# Tuning an antibody Fv against a NIPSNAP family protein

The starting design is an antibody Fv that sits across helices and strands of its target, a NIPSNAP family protein from Pseudoxanthomonas. All three CDR loops of the heavy chain (HC) make contact, along with one framework residue and the first and third loops of the light chain (LC). Every structure and change in binding described here is computed, not measured.

Target: MKQTVEIRSYNLKPGSRERFGRIAAETVMPMLVRWGTEVVRHGASEHDQDSYFLIRAYANLEDRQQRQDAFYGSDEWKLGPRESVLELIESFTSLVLELDSATIAGLRGESKQEGEEQA

Starting design: VH: EVQLEESGPELVKPGASVKISCKASGYTFVNYQDNWLRQKPGQGLEWIGWVDNEYDIYNEKFKDKATLTADTSSSIVYMHLSSLTSDDNAVYFCTRRVTFLGMEYWGEGTLLTVSS VL: DILMTQTPLSLPVSLGDQASISCRSSQSLLRSNGNNYLEWYLQKPGQSPTLLIYKASNRASGVPDRFSGSGSGTDFTLKISRVEAEDLGVYYCFQNFGLRHTFGAGTKLEVK

Computed backbone of the complex, before any changes:
Amino acid sequence: MKQTVEIRSYNLKPGSRERFGRIAAETVMPMLVRWGTEVVRHGASEHDQDSYFLIRAYANLEDRQQRQDAFYGSDEWKLGPRESVLELIESFTSLVLELDSATIAGLRGESKQEGEEQA
Amino acid sequence: EVQLEESGPELVKPGASVKISCKASGYTFVNYQDNWLRQKPGQGLEWIGWVDNEYDIYNEKFKDKATLTADTSSSIVYMHLSSLTSDDNAVYFCTRRVTFLGMEYWGEGTLLTVSS
Amino acid sequence: DILMTQTPLSLPVSLGDQASISCRSSQSLLRSNGNNYLEWYLQKPGQSPTLLIYKASNRASGVPDRFSGSGSGTDFTLKISRVEAEDLGVYYCFQNFGLRHTFGAGTKLEVK
């Protein structure tokens, strides 16, 4: 029922958000999915021009640790996009919390109306 | 209570390398950043770098001297210092930053003495 | 790198006095979210540093309200309204605005 959810906020160098978002959408998020990470949602933050968010879900805290260690320790990440991503980041912060499936579905933008109305 | 336990004092010869460890115990935050600092005798604090499970970031001054690694499964972070000279004589602190806060948790410091 | 300049480097006081320590950064520490990424630390003799203030003006847990931080952008101040003996030591400002961080040189608060 409940899962561990990480909400990551990036503060990017001025003028970098479009490029960061392109690398994220075209390279990093598909890579995370191939490595077994549930990417819930990502995108530009609406509060300014230089912030970007990433929401990921895991079964629990141990699962988060294991999947993140595998991905970030991988040659595919280290020799691929890591440096291009790091170049654009000024700082980042993560929140880790426990959310139920209905809340996670809402964050994804999946329609609860389709499921709830038909049930 | 989170506690950071650094490895004990080191006495080494010039040209050697050393690996200093910092083990976290108590309540475990899964989202943190471990920083390393240097303080030479009678001098101020210098930031060496930080490491998490994703990145290792360095002060340019230390990029060829220090290497930071994290073993997240054991809750230990390491700092490797290479090509030691007497200029590296100092106390080295590890400290942990958690989300939205400063560096709240501190090791007691590791004294490194490089015999000349 | 962001340079952090503290003044004064030595601040002799009598116990009970107000103390004021200045920190200036070589570039703004203010982000678009409204936060200043400036911290203050105290290192008492023979001890590890401890966090006093984060985000320029927020006191860390357990820090007495006689400590206050203020300022924005490039100019920051730590004030101690009534200095007590336990407040003596070296105060450092620290920026965590970017990925690479910087300490100021420190201000030694000592009895006249």
């Amino acid at each position: 029922m409940k899962q561990t959810v990480e909400i990551r906020s990036y503060n990017l160098k001025p003028g970098s958000r479009e490029r960061f978002g392109r690398i994220a959408a075209e390279t990093v998020m598909p890579m995370l999915v191939r490595w077994g990470t549930e990417v819930v949602r990502h995108g530009a933050s609406e509060h300014d021009q230089d912030s970007y968010f990433l929401i990921r879900a895991y079964a629990n805290l141990e699962d988060r640790q294991q999947r993140q260690d595998a991905f970030y320790g991988s040659d595919e990440w280290k020799l691929g996009p890591r440096e291009s991503v790091l170049e654009l980041i000024e700082s980042f912060t993560s929140l880790v919390l426990e959310l139920d499936s209905a809340t996670i579905a809402g964050l994804r933008g999946e329609s609860k109306q389709e499921g709830e109305e038909q049930a | 209570e989170v506690q950071l336990e650094e490895s004990g004092p080191e006495l080494v010869k010039p040209g050697a390398s050393v690996k200093i460890s910092c083990k976290a115990s108590g309540y475990t935050f899964v989202n943190y950043q471990d920083n390393w600092l240097r303080q030479k005798p009678g001098q101020g604090l210098e930031w060496i770098g930080w490491v998490d499970n994703e990145y290792d970031i360095y002060n340019e001054k230390f990029k060829d001297k220090a290497t930071l690694t994290a073993d997240t499964s054991s809750s230990i972070v390491y700092m490797h210092l290479s090509s030691l000279t007497s200029d590296d004589n100092a106390v080295y602190f590890c400290t942990r930053r958690v989300t939205f806060l400063g560096m709240e948790y501190w090791g007691e410091g590791t004294l490194l003495t490089v015999s000349s | 790198d962001i340079l952090m300049t503290q003044t004064p480097l030595s601040l002799p006081v009598s116990l009970g006095d107000q103390a004021s320590i200045s920190c200036r950064s070589s570039q703004s520490l203010l982000r678009s979210n409204g936060n200043n990424y400036l911290e203050w630390y105290l290192q008492k003799p023979g001890q590890s540093p401890t966090l006093l203030i984060y985000k320029a003006s927020n006191r860390a847990s357990g820090v007495p309200d006689r400590f206050s931080g203020s300022g924005s952008g490039t100019d920051f101040t730590l004030k101690i309204s009534r200095v007590e003996a336990e407040d003596l030591g070296v105060y450092y400002c620290f920026q965590n605005f970017g990925l690479r961080h910087t300490f100021g040189a420190g201000t030694k608060l000592e009895v006249k």

Numbering is sequential along each chain, and residues without an HC or LC label belong to the target. Each trial modifies the current lead, initially the starting design.

## Trial 1

HC N53L + E54Y alters two neighbors in CDR-H2. HC Asn53 hydrogen-bonds to Gln68, while HC Glu54 forms a salt bridge with Arg8 and both hydrogen-bonds to and packs against Tyr72.

The predicted consequence is greatly weakened binding. No reliable pose emerges. Leucine cannot hydrogen-bond through its side chain and tyrosine lacks the negative charge, so either substitution could be responsible.

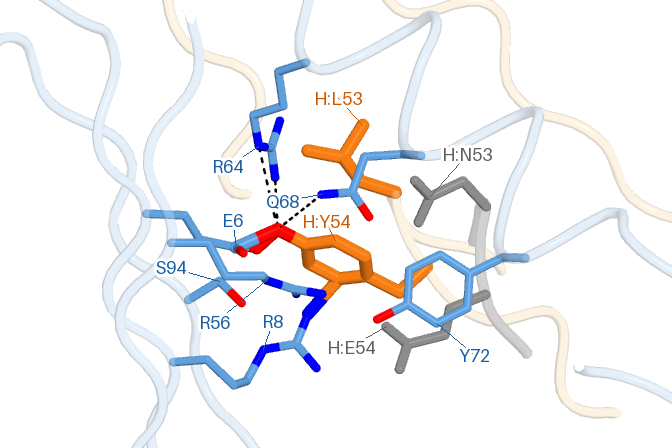
HC N53L + E54Y near Arg8, Gln68 and Tyr72, with old side chains gray, new ones orange and target residues blue. Each close-up shows one of several predicted models, with close polar atoms joined by dashes; some don't hold up in repeat predictions, and the text doesn't count them.

## Trial 2

LC S32K changes a CDR-L1 serine that lies against Asp48 and hydrogen-bonds to it.

This variant is predicted to bind far more strongly, and it becomes the current lead. LC Lys32 trades the Asp48 contacts for a salt bridge with Asp50. A long, positive side chain probably suits a target loop carrying both aspartates.

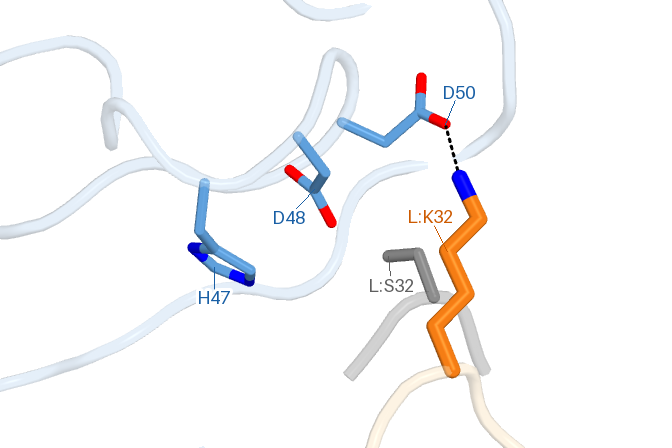
LC S32K beside His47, Asp48 and Asp50.

## Trial 3

HC N31S + N53S shortens two asparagines. In the current lead, HC Asn31 hydrogen-bonds to Arg64 and the backbone of Ser94, and HC Asn53 to Gln68.

The computed call is that binding is sharply down. HC Ser53 still reaches Gln68, but HC Ser31 makes no lasting contact, suggesting that it is too short. Elsewhere, HC Tyr55 leaves Arg82, LC Leu99 leaves Leu86, and HC Glu54 pairs with Arg56 while nearing the like-charged Glu6. Neither substitution can be blamed alone.

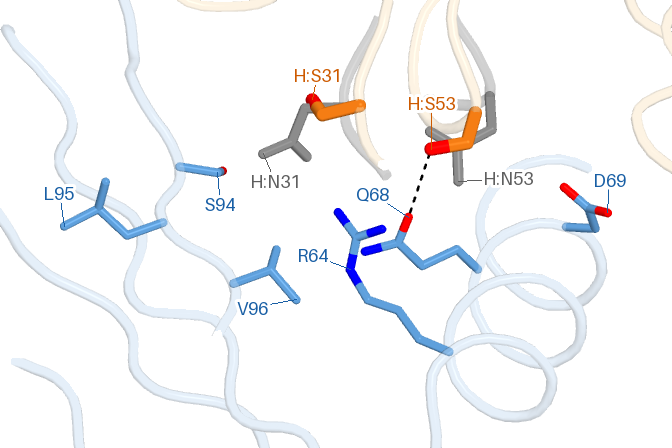
HC N31S + N53S with Arg64, Gln68 and Ser94.

## Trial 4

HC E54P places proline at the position that engages Arg8 and Tyr72.

Once it is introduced, the modelled interaction weakens greatly, leaving no dependable pose. Proline removes the carboxylate and constrains the backbone, so lost charge pairing and a distorted loop are both plausible causes.

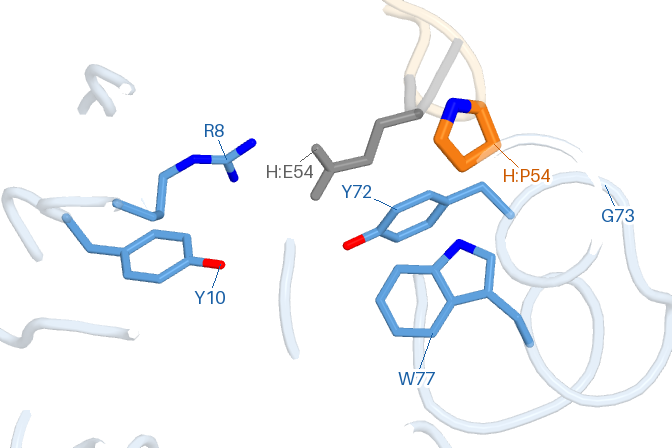
HC E54P overlaid on the earlier design's pose, near Arg8, Tyr10 and Tyr72.

## Trial 5

HC E54V + LC L99I pairs another replacement of that glutamate with a CDR-L3 substitution. LC Leu99 rests on Leu86, Ile89 and Phe92 and shares a backbone hydrogen bond with Glu90.

The expected consequence is much weaker binding. The Fv's placement is uncertain. Valine, like tyrosine and proline, cannot pair with Arg8, which points to a need for acid at HC 54. The effect of isoleucine cannot be separated out.

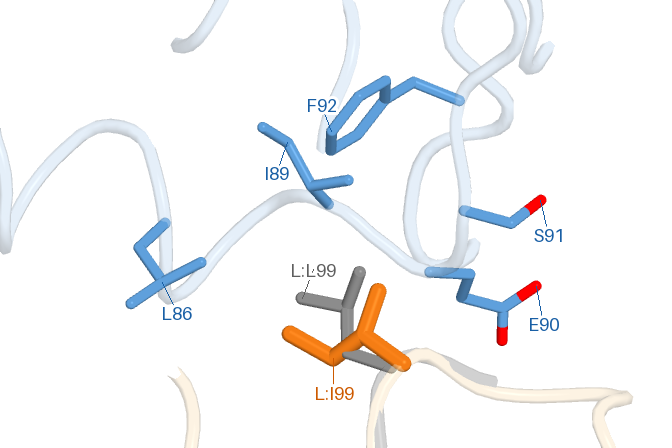
LC L99I overlaid on the earlier design's pose, beside Leu86, Ile89 and Phe92.

## Trial 6

HC N53S + Y55F shortens the partner of Gln68 and removes the hydroxyl from HC Tyr55, which nestles among Trp77, Arg82, Leu86 and Phe92.

This variant is predicted to bind less strongly than the current lead. HC Ser53 keeps the hydrogen bond, and HC Phe55 keeps its hydrophobic partners but loses Arg82. LC Leu99 also slips off Leu86. The hydroxyl may help seat the ring, although the serine could equally carry the cost.

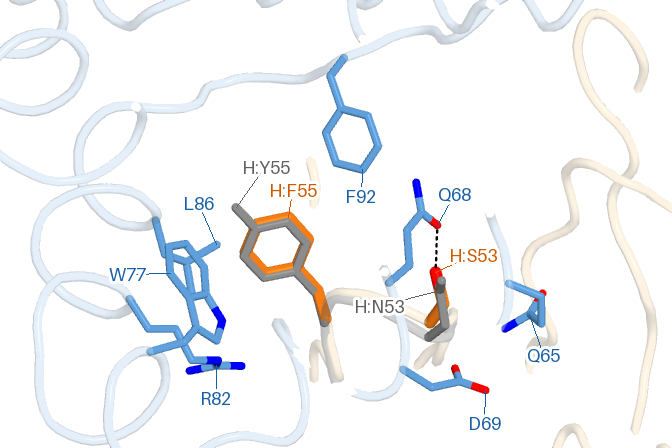
HC N53S + Y55F with Gln68, Trp77, Arg82, Leu86 and Phe92.

## Trial 7

HC D56V + LC F97W replaces an aspartate salt-bridged to Arg82 and enlarges a ring that only grazes Glu90 and Ser91.

Here the prediction is that binding falls steeply. No convincing pose is found. Valine cannot balance the arginine's charge, and tryptophan may crowd the interface.

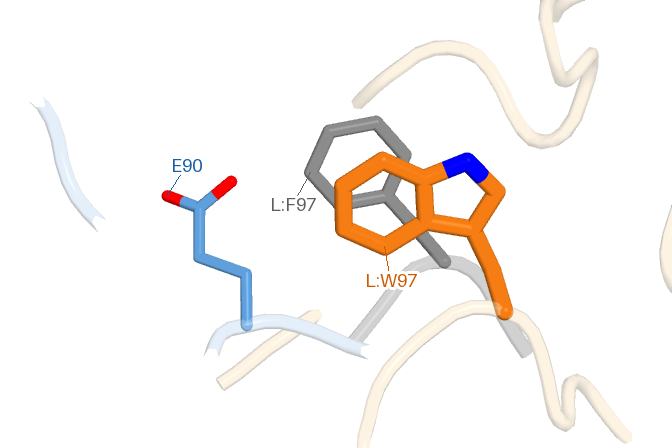
LC F97W beside Glu90.

## Trial 8

HC V30T + D56E adds a hydroxyl at one site and lengthens the acidic partner of Arg82 at another. HC Val30 packs against Leu61 and Val96, and its backbone hydrogen-bonds to Arg64.

With both introduced, the computed interaction weakens. HC Glu56 retains the salt bridge, whereas HC Thr30 keeps only the backbone bond. The likelier cause is a polar group facing a hydrophobic patch.

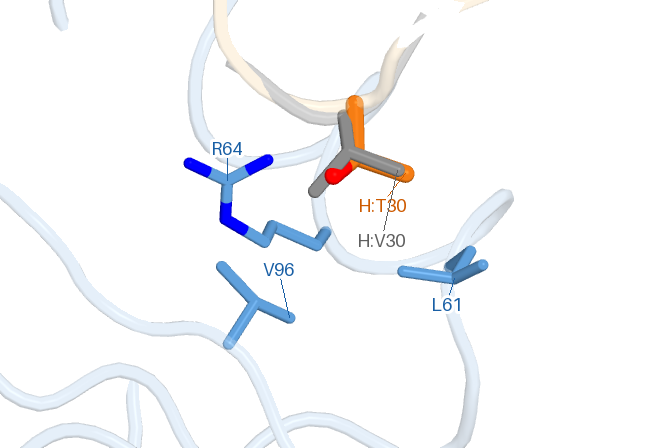
HC V30T with Leu61, Arg64 and Val96.

## Trial 9

HC Y55L + D56S replaces both the ring lying among Trp77, Arg82, Leu86 and Phe92 and the adjacent acid paired with Arg82.

The modelled consequence is a large loss of binding. No pose can be trusted. Leucine offers less packing surface and serine has no charge, so both may contribute.

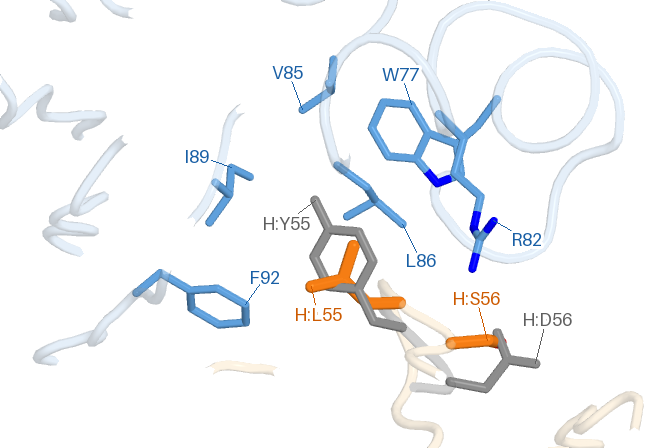
HC Y55L + D56S near Trp77, Arg82, Leu86 and Phe92.

## Trial 10

HC N53S + I57Y changes the asparagine bonded to Gln68 and an isoleucine resting on Leu86.

The variant is expected to bind far less strongly than the current lead. Its position on the target is unresolved. Because HC Ser53 permits a defined pose in trials 3 and 6, suspicion falls on the bulky tyrosine, although it is not tested alone.

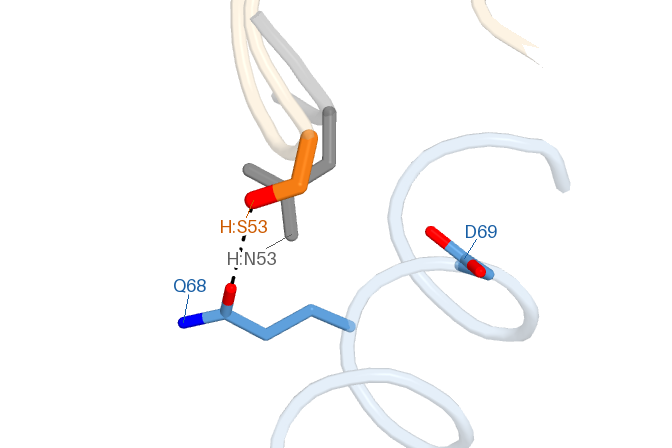
HC N53S beside Gln68 and Asp69.

## Trial 11

LC L99F enlarges the leucine that touches Leu86, Ile89 and Phe92 and bonds to the Glu90 backbone.

The computed call is that binding is about flat, so the current lead stands. LC Phe99 keeps those contacts and adds packing against Glu90 and Ser91, while LC Lys32 loses its bridge to Asp50. The site appears to have room for a ring, but the added contact brings no net benefit.

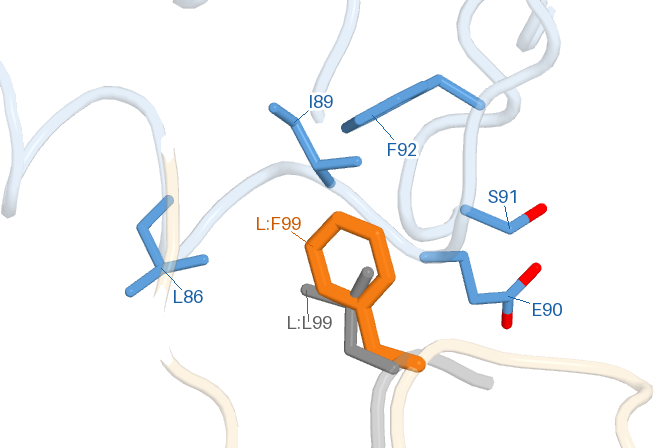
LC L99F among Leu86, Ile89, Glu90, Ser91 and Phe92.

## Trial 12

HC D56E + LC G98T lengthens the acid paired with Arg82 and adds a side chain where glycine only brushes Glu90.

Once these are introduced, the predicted interaction strengthens, and both carry forward into the current lead. HC Glu56 keeps the salt bridge and LC Thr98 packs against Glu90, although the LC Lys32 bridge to Asp50 drops out. The new packing may explain the gain, since D56E also appears in the weaker variant of trial 8, but neither substitution is isolated.

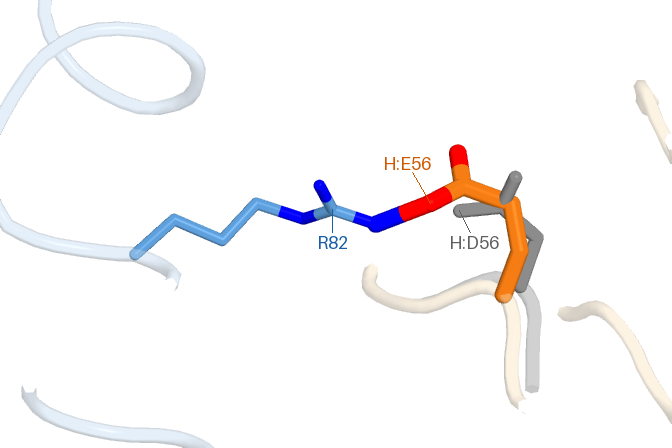
HC D56E beside Arg82.

## Trial 13

HC Y55R puts a positive charge in place of the ring that contacts Trp77, Arg82, Leu86 and Phe92.

The predicted consequence is severely weakened binding. No credible pose remains. Arginine probably fits poorly among hydrophobic side chains and may repel Arg82.

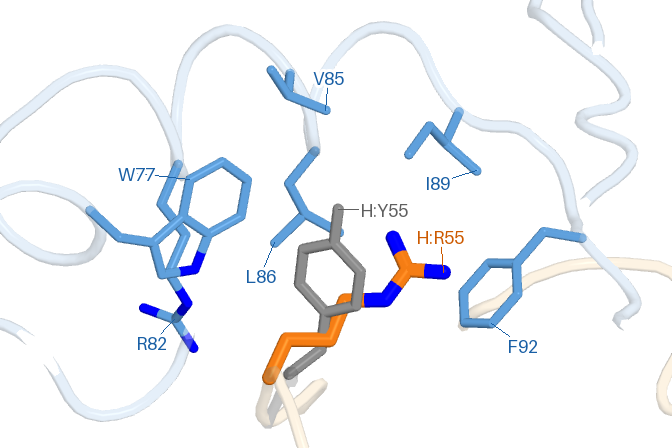
HC Y55R overlaid on the earlier design's pose, near Trp77, Arg82, Leu86 and Phe92.

## Trial 14

HC E104I + LC N96V makes two polar residues hydrophobic, one in CDR-H3 and one in CDR-L3. Neither touches the target consistently.

This variant is computed to bind much less strongly than the current lead. The new residues also make no lasting contact, yet HC Val30 loses its hold on Leu61 and Arg64. The effect seems indirect, perhaps acting through loop shape or chain pairing.

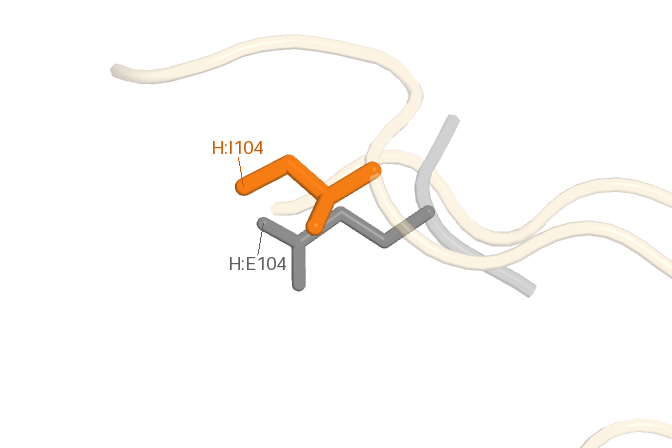
HC E104I, with no target residue close enough to be drawn.

## Trial 15

HC F29P + LC N33D alters CDR-H1 and CDR-L1 at positions that have no persistent contact with the target.

The predicted call is that binding is up, and the pair joins the current lead. Neither new residue engages the target. HC Glu54 gains a salt bridge with Arg56 while approaching Glu6, HC Thr72 packs against Gln65, and HC Phe100 leaves Thr93 and Leu95. The same HC Glu54 shift accompanies a loss in trial 3, so the contacts do not clearly explain this gain.

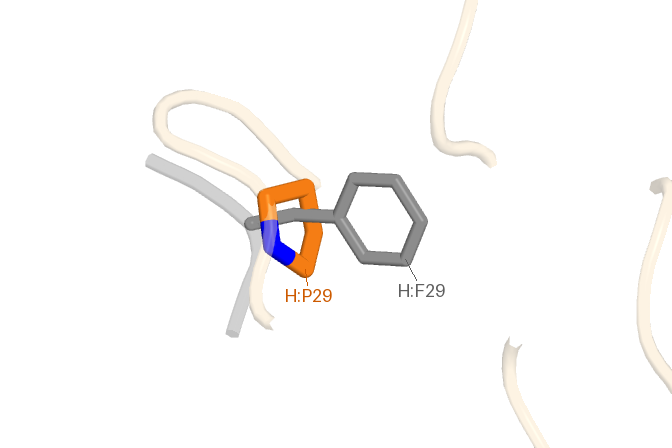
HC F29P, with no target residue near enough to be shown.

## The resulting design

The best design combines HC F29P + D56E with LC S32K + N33D + G98T. It is predicted to bind far more strongly than the starting design, with a confidently modelled interface in which LC Lys32 again pairs with Asp50.

Final design: VH: EVQLEESGPELVKPGASVKISCKASGYTPVNYQDNWLRQKPGQGLEWIGWVDNEYEIYNEKFKDKATLTADTSSSIVYMHLSSLTSDDNAVYFCTRRVTFLGMEYWGEGTLLTVSS VL: DILMTQTPLSLPVSLGDQASISCRSSQSLLRKDGNNYLEWYLQKPGQSPTLLIYKASNRASGVPDRFSGSGSGTDFTLKISRVEAEDLGVYYCFQNFTLRHTFGAGTKLEVK

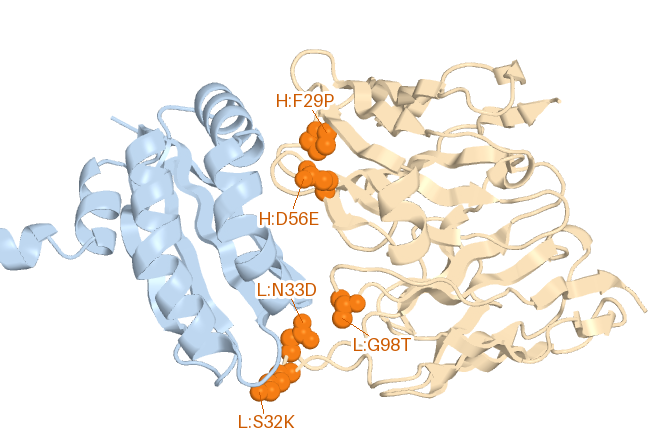
The final complex, with the target pale blue, the binder pale orange and the substituted side chains as orange spheres.

## What this target wants

The predictions favor a binder that matches the target's local charges: glutamate at HC 54 for Arg8 and Arg56, aspartate or glutamate at HC 56 for Arg82, and lysine at LC 32 for the loop bearing Asp48 and Asp50.

For packing, they favor tyrosine at HC 55 against Trp77, Leu86 and Phe92, and leucine or phenylalanine at LC 99 against Ile89 and Phe92. Paired substitutions give more tentative support for valine at HC 30, isoleucine at HC 57, threonine at LC 98 and the hydrogen-bonding asparagines at HC 31 and 53.

The predictions argue against neutralizing either CDR-H2 acid, putting a positive charge at HC 55, or making HC 104 and LC 96 hydrophobic together. Even positions without a direct contact can move predicted binding in either direction.